A helical minibinder against the mitochondrial 10 kDa heat shock protein

The starting design is a 91-residue minibinder that lays two helices and a loop against its target, the eukaryotic mitochondrial 10 kDa heat shock protein. All structures and binding effects described here are computed predictions rather than measurements.

Target sequence: MAFRGFLPMMNRCLVRRAVAETKTAGGIMLPETSQSKLNIGEVLAIGEGQRVENGSLIPMSVSVGEKVLLPEFGGSEIELEGEKFMLYRDLDFLGKFH

Starting design: SRERRRLQAALERLQYKYFRRLRAKMTELLAFEDYSLVPAFEAFLRGAKEVFRRFDEGEGSPEELRRAIAETERKAKELLARMARRIAELQ

Predicted complex (target, then binder):
Amino acid sequence: MAFRGFLPMMNRCLVRRAVAETKTAGGIMLPETSQSKLNIGEVLAIGEGQRVENGSLIPMSVSVGEKVLLPEFGGSEIELEGEKFMLYRDLDFLGKFH
Amino acid sequence: SRERRRLQAALERLQYKYFRRLRAKMTELLAFEDYSLVPAFEAFLRGAKEVFRRFDEGEGSPEELRRAIAETERKAKELLARMARRIAELQ
Repeated sequence: MAFRGFLPMMNRCLVRRAVAETKTAGGIMLPETSQSKLNIGEVLAIGEGQRVENGSLIPMSVSVGEKVLLPEFGGSEIELEGEKFMLYRDLDFLGKFH
Repeated sequence: SRERRRLQAALERLQYKYFRRLRAKMTELLAFEDYSLVPAFEAFLRGAKEVFRRFDEGEGSPEELRRAIAETERKAKELLARMARRIAELQ
């Protein structure tokens, strides 16, 4: 399915990154549960998968609406209707949240 | 060529045998809210994608790519074992 008229091709996914920080004037972070900042996103649209040399289709491992852990680097930025999103490949994400 | 097709098949096997398994283990760790192996998995994926890039762009000899794929598989097996041990510790 397309999102705002955009349909990812092959093994690509359209992802909305989580807003990095609180909307409230937070002040000080609470203790010790923090480690590396997690780069979390929501899958908004997916391609059909990747064709391999023998013609088989390798399906996507994520679905629209799932939350995923993203790598710190990589991905391409795209703007749709004035909002910024990211394109990743299926093999780029590190895991899913349930 | 035949050699290129063998390298392509090895890269596809790496992606579907190891990357999916690693992501499944990481997803289990995320359910325990354990993020200790995230940096290691990210570094692994970064290195593995570089091998894919070299193949796609024709960089390096077939022998060099074969060695890189084998090393990536070794690293994947090692990381899977680390994740499995960590999951066992959290249960």

The binder's first helix runs from target Val52 and Ile58, past a short helix at Asp90 to Asp92, to a strand at Leu94 to Lys96. Its second helix meets target Leu69, Pro71 and Glu72, along with Leu91, Asp92 and Leu94. Each mutant carries one or more swaps in the binder and is compared with the baseline, the best design up to that point.

Q: Binder Gln15, in the first helix, rests against target Leu91. What does Q15L do?

A: Predicted binding is unchanged, and glutamine stays. Although leucine looks like a natural partner for another leucine, it finds no stable contact with the target.

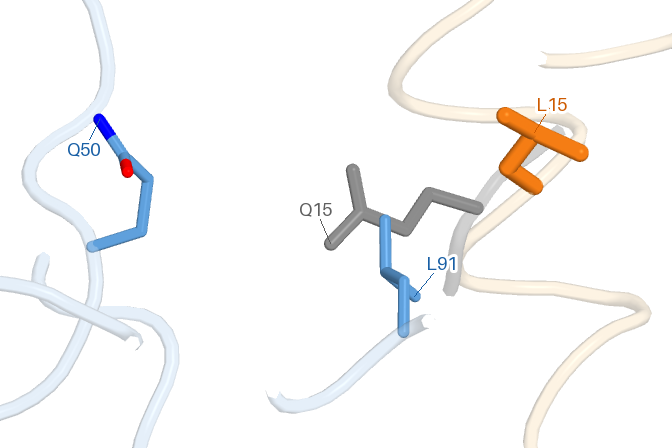
Q15L is shown near target Gln50 and Leu91, with the old side chain in gray, the new one in orange and target residues in blue. Throughout, dashed lines are the polar contacts of just the one model drawn; a bond that most other predictions lack is treated as absent in the text.

Q: Binder Arg20 forms a salt bridge with target Asp90 and a hydrogen bond to the backbone of Pro59. How does R20K compare?

A: Predicted binding is about the same, so the baseline stands. Lysine keeps the charge but holds neither contact, which suggests that these bonds are dispensable here.

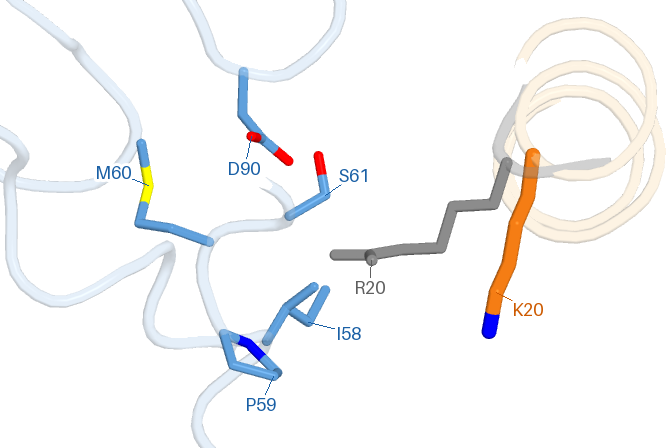
R20K is shown with target Ile58 through Ser61 and Asp90.

Q: Binder Leu30, late in the first helix, sits among target Leu69, Gly95 and Phe97. What happens with L30H?

A: Predicted binding is sharply reduced, and the swap is dropped. The mutant cannot be placed reliably on the target. A polar ring is probably a poor match for this hydrophobic patch.

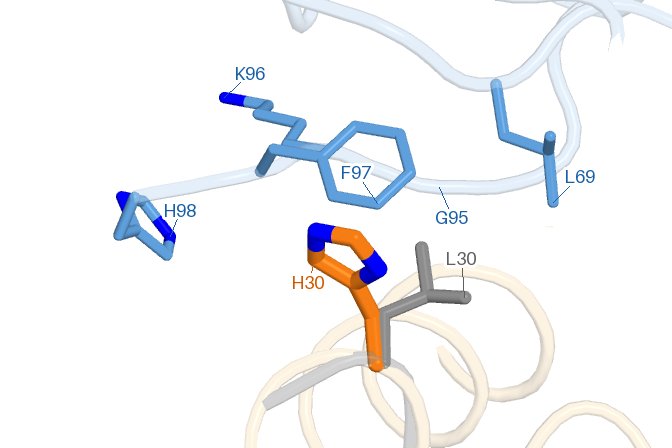
L30H is overlaid on the earlier pose, beside target Leu69, Gly95 and Phe97.

Q: Binder Thr27 lies against target Lys96 and hydrogen bonds to its backbone. What does T27E bring?

A: It is predicted to weaken binding, so threonine stays. Glutamate keeps the backbone bond and touches target Gly95, but forms no salt bridge with the lysine. Binder Arg20 loses its bond to target Pro59, and binder Met26 leaves target Leu94, so the longer side chain may disturb how the helix sits.

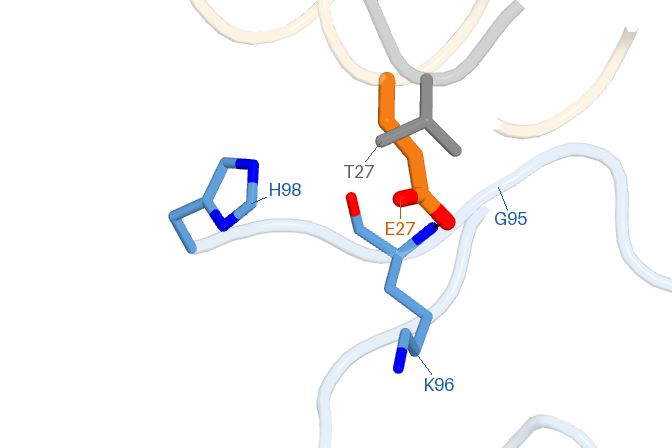
T27E is shown with target Gly95, Lys96 and His98.

Q: Binder Phe19, midway along the first helix, only grazes target Leu91. What comes of F19I?

A: Predicted binding is improved, and this mutant becomes the baseline. Isoleucine touches the target just as lightly, but binder Tyr16, Arg46 and Phe52 now meet target Gln50, Phe73 and Leu91, respectively. The benefit may be indirect, with a smaller side chain letting both helices settle.

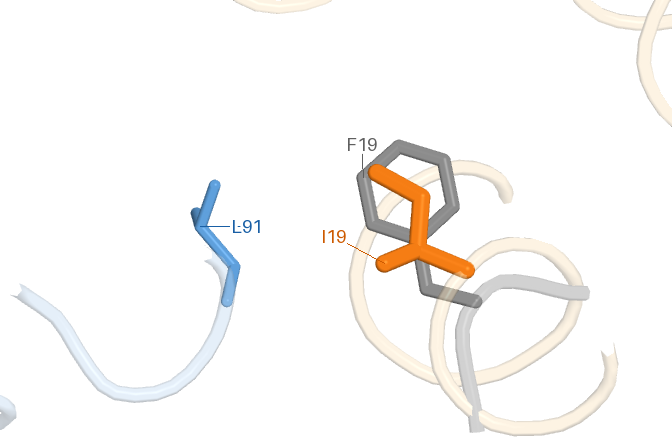
F19I is shown beside target Leu91.

Q: Binder Lys49, in the second helix, touches target Leu91 and pairs with the charge of Asp92. What about K49R?

A: Predicted binding is unchanged, and lysine is retained. Arginine preserves both contacts and also reaches target Phe73. Either positive side chain seems to serve.

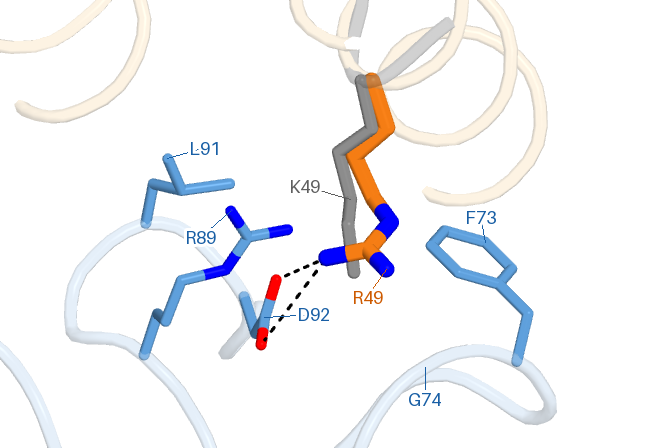
K49R is shown with target Phe73, Arg89, Leu91 and Asp92.

Q: Binder Asp56, further along that helix, has no lasting contact with the target. Does D56E matter?

A: Predicted binding stays level, and the swap is not kept. The longer glutamate does form a salt bridge with target Arg89, but such pairs often gain little because water competes for both charges.

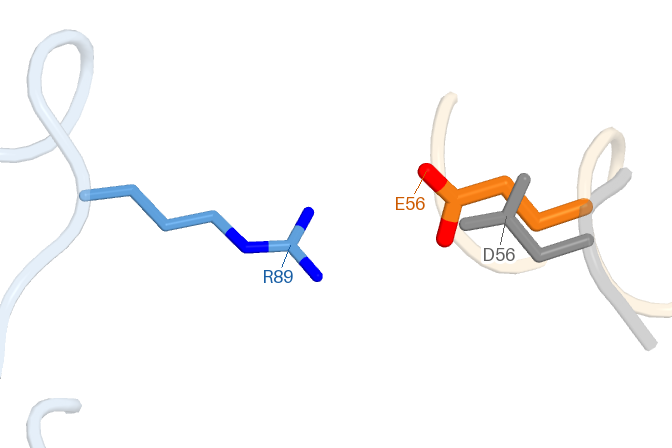
D56E is shown beside target Arg89.

Q: Binder Glu42, in the second helix, touches target Pro71 and Glu72, bonding to the latter's backbone while close to its negative charge. What does E42S do?

A: Predicted binding is unchanged, so the baseline holds. Serine only brushes the target, while binder Leu45 picks up target Phe73 and Asp92. Relief from charge repulsion may offset the lost bond and packing.

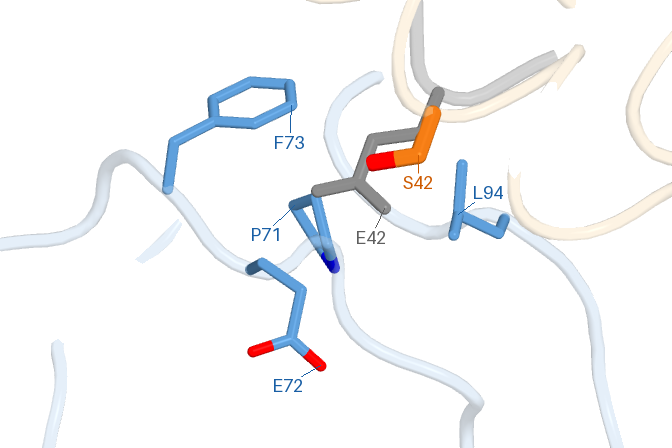
E42S is shown with target Pro71, Glu72, Phe73 and Leu94.

Q: How does E42W fare, putting a large ring where glutamate meets that same target loop?

A: It is predicted to weaken binding greatly and is set aside. Tryptophan contacts target Pro71, Glu72, Phe73 and Leu94, but the backbone bond goes, and binder Arg46 loses target Phe73. Serine also gives up that bond, so bulk is the likelier problem.

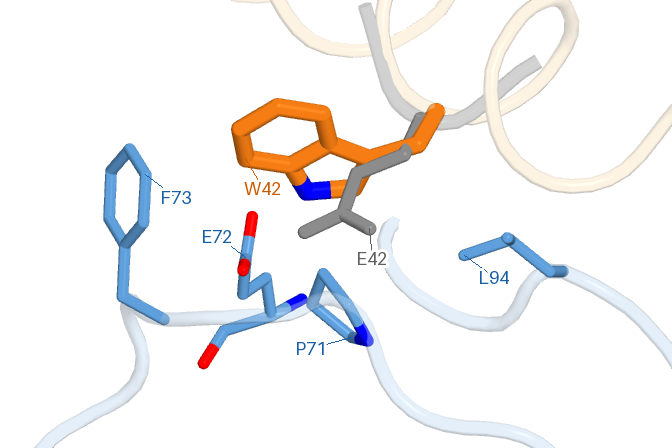
E42W is shown with target Pro71, Glu72, Phe73 and Leu94.

Q: Next door, binder Phe41 leans on target Leu94. What is the effect of F41W?

A: Predicted binding is much the same, and phenylalanine stays. Tryptophan keeps the contact and adds a hydrogen bond to that leucine's backbone, but binder Met26 and Leu45 both lose touch with it. The gain and losses may cancel.

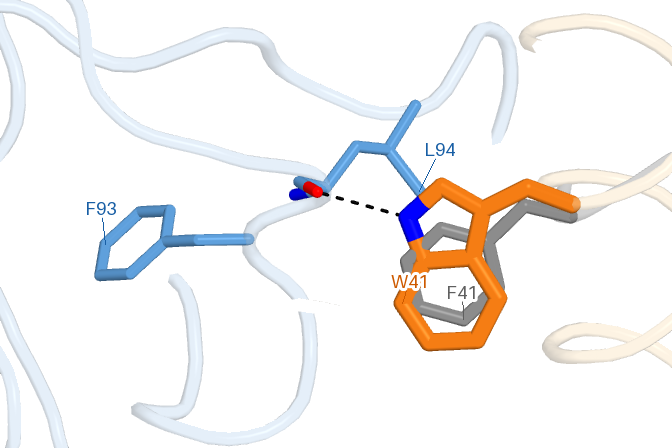
F41W is shown beside target Phe93 and Leu94.

Q: What happens when L30W enlarges the binder side chain nestled against target Leu69, Gly95 and Phe97?

A: Predicted binding is greatly reduced, and leucine remains. No trustworthy bound arrangement emerges. Tryptophan is largely hydrophobic, so together with histidine it suggests that this site depends on shape as well as greasiness.

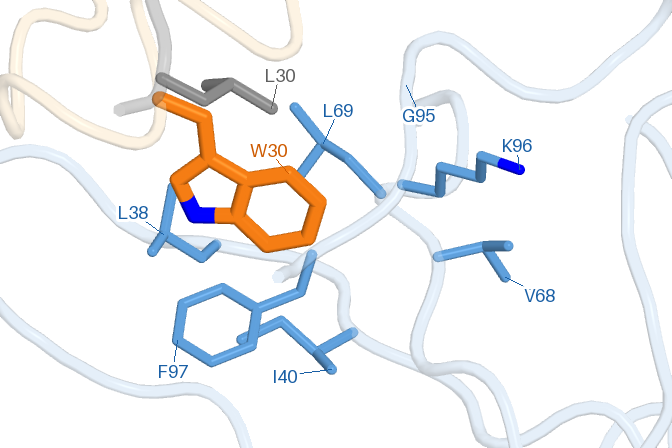
L30W is shown with target residues including Leu38, Leu69, Gly95 and Phe97.

Q: Binder Arg23, in the first helix, hydrogen bonds to target Ser61 and the backbones of Asp90 and Phe93. It also forms a salt bridge with target Asp90 and lies against Phe93 and Gly95. What does R23A do?

A: Predicted binding is strongly reduced, and the swap is discarded. Alanine holds no contact, the binder shifts, and packing is lost at target Gln50, Leu91 and Leu94. This position appears to anchor the binder through bonds that a methyl group cannot make.

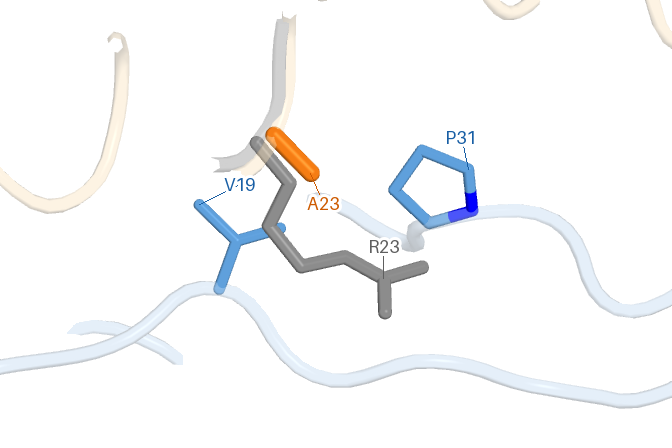
R23A is shown near target Val19 and Pro31, with the old binder laid onto the new pose.

Q: Binder Arg20 bonds to target Pro59 and Asp90, binder Leu30 meets the patch around target Leu69, and binder Glu42 bonds to target Glu72. What do R20L, L30V and E42L do together?

A: They are predicted to weaken binding severely, and none is kept. Without a reliable bound structure, contacts cannot explain the result. Shortening binder Leu30 is a plausible cause, but no single swap can be blamed.

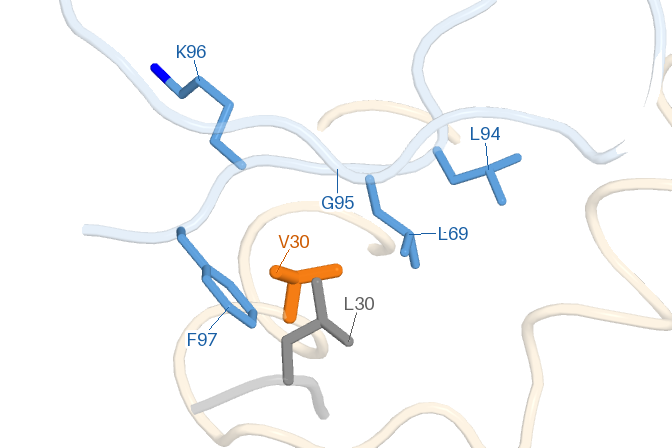
L30V is shown with target Leu69 and Leu94 through Phe97.

Q: Binder Gln8, early in the first helix, lightly touches target Glu53. What about Q8K?

A: Predicted binding is unchanged, as is the baseline. Despite its opposite charge, lysine forms no lasting pair with the glutamate, perhaps because it stays mobile at the rim of the interface.

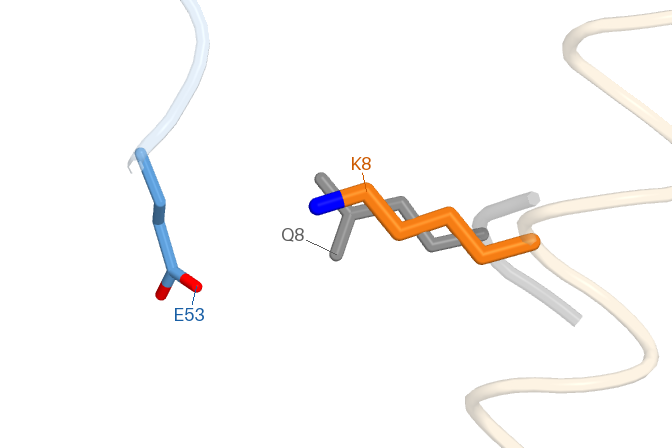
Q8K is shown near target Glu53.

Q: Binder Arg5 also skims target Glu53. What does reversing its charge with R5E do?

A: Predicted binding holds steady, and arginine stays. The new glutamate makes equally slight contact, so charge at this end of the helix seems to matter little in this baseline.

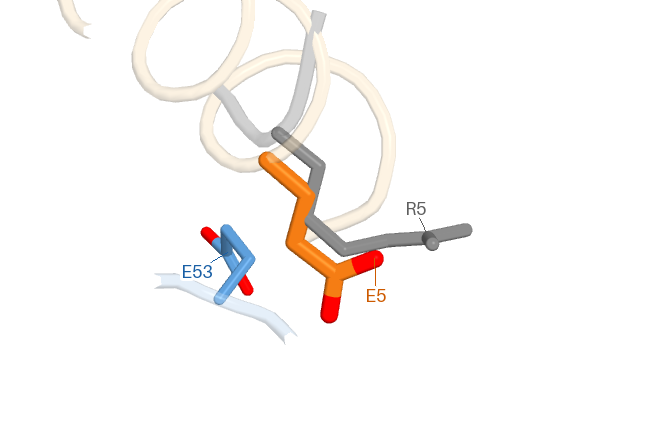
R5E is shown near target Glu53.

Q: Binder Tyr16 rests on target Gln50 and Ile58. How does Y16M compare?

A: It is predicted to strengthen binding and joins F19I in the baseline. Methionine only grazes target Ile58, and other binder residues lose contacts with target Phe73, Leu91 and Leu94. The contacts do not explain this gain.

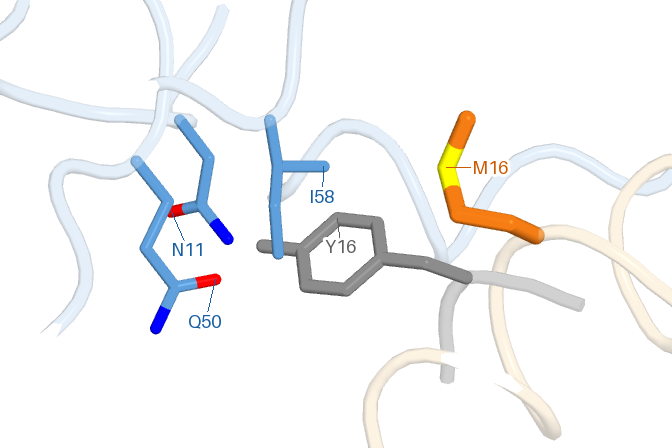
Y16M is shown with target Asn11, Gln50 and Ile58.

Q: Binder Glu42 now touches target Leu94 as well as Pro71 and Glu72, and keeps its backbone bond. What does E42I do?

A: Predicted binding is reduced, so glutamate stays. The binder shifts, with isoleucine against target Leu38, Phe73 and Leu94, and binder Arg23 loses its bond to target Leu91. A branched hydrophobic side chain may draw the helix into a less favorable position.

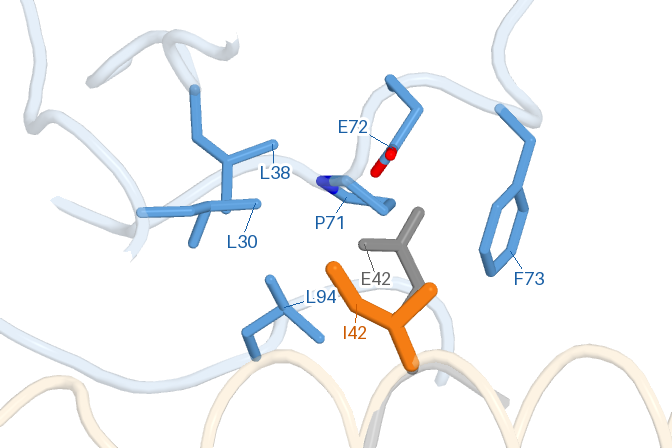
E42I is shown with target Leu30, Leu38, Pro71 through Phe73 and Leu94.

Q: Binder Met16 brushes target Ile58, binder Arg23 bonds to target Ser61, Asp90, Leu91 and Phe93, and binder Phe52 in the second helix now has no stable contact. What comes of M16Y, R23Q and F52E together?

A: Predicted binding is improved, and all three enter the baseline. The restored tyrosine contacts target Gln50, Val52, Ile58 and Leu91. Glutamine gives up arginine's salt bridge but keeps hydrogen bonds to the backbones of target Asp90, Leu91 and Phe93, while the new glutamate forms a salt bridge with target Arg89. Any of these could contribute, and their effects cannot be separated.

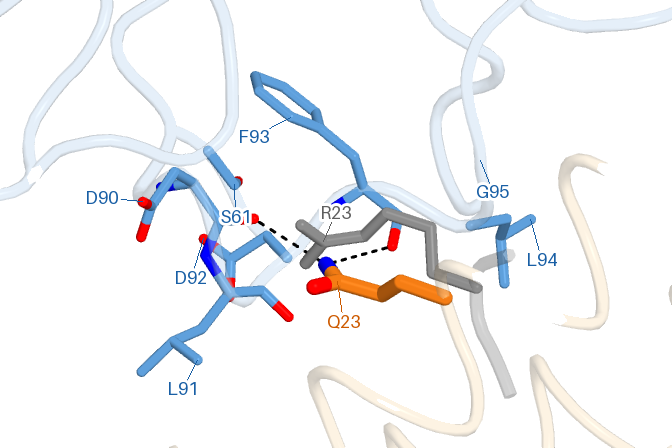
R23Q is shown with target Ser61 and Asp90 through Gly95.

This last mutant is the best overall, with a confidently modelled interface and predicted binding far better than at the start. Its net swaps are F19I, R23Q and F52E.

Final design: SRERRRLQAALERLQYKYIRRLQAKMTELLAFEDYSLVPAFEAFLRGAKEVERRFDEGEGSPEELRRAIAETERKAKELLARMARRIAELQ

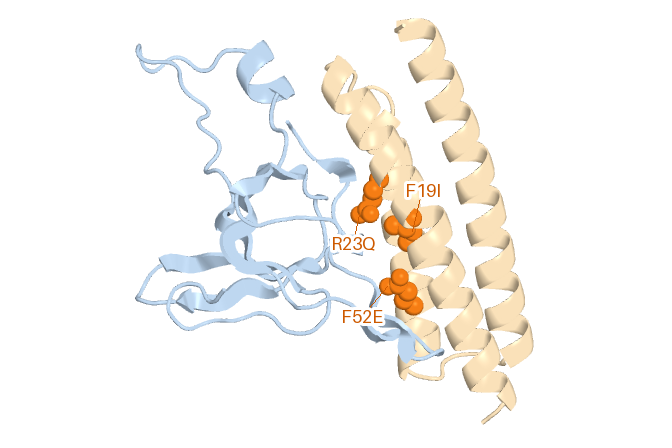
The final complex shows the target in pale blue and the binder in pale orange, with side chains that differ from the start as orange spheres.

The predictions favor a binder with two anchors on its first helix. One is leucine at position 30, fitted against target Leu69, Gly95 and Phe97. The other is a long polar side chain at 23 that hydrogen bonds to the target backbone between Asp90 and Phe93, either arginine or, in the final combination, glutamine. Nearby on the binder, they prefer isoleucine to phenylalanine at 19 and threonine to glutamate at 27. Position 16 is less settled, since methionine wins as a single swap while tyrosine appears in the best design.

On the second helix, the favored designs place an aromatic residue at 41 against target Leu94 and a positive one at 49 beside target Asp92. Position 42 accepts polar glutamate or serine, and glutamate at 52 pairs with target Arg89, though its own contribution is unknown.

The predictions argue against histidine or tryptophan at binder position 30, alanine at 23, and bulky hydrophobic side chains at 42. They also give little reward for charge changes at the rim, and an added contact alone is no guarantee of stronger predicted binding.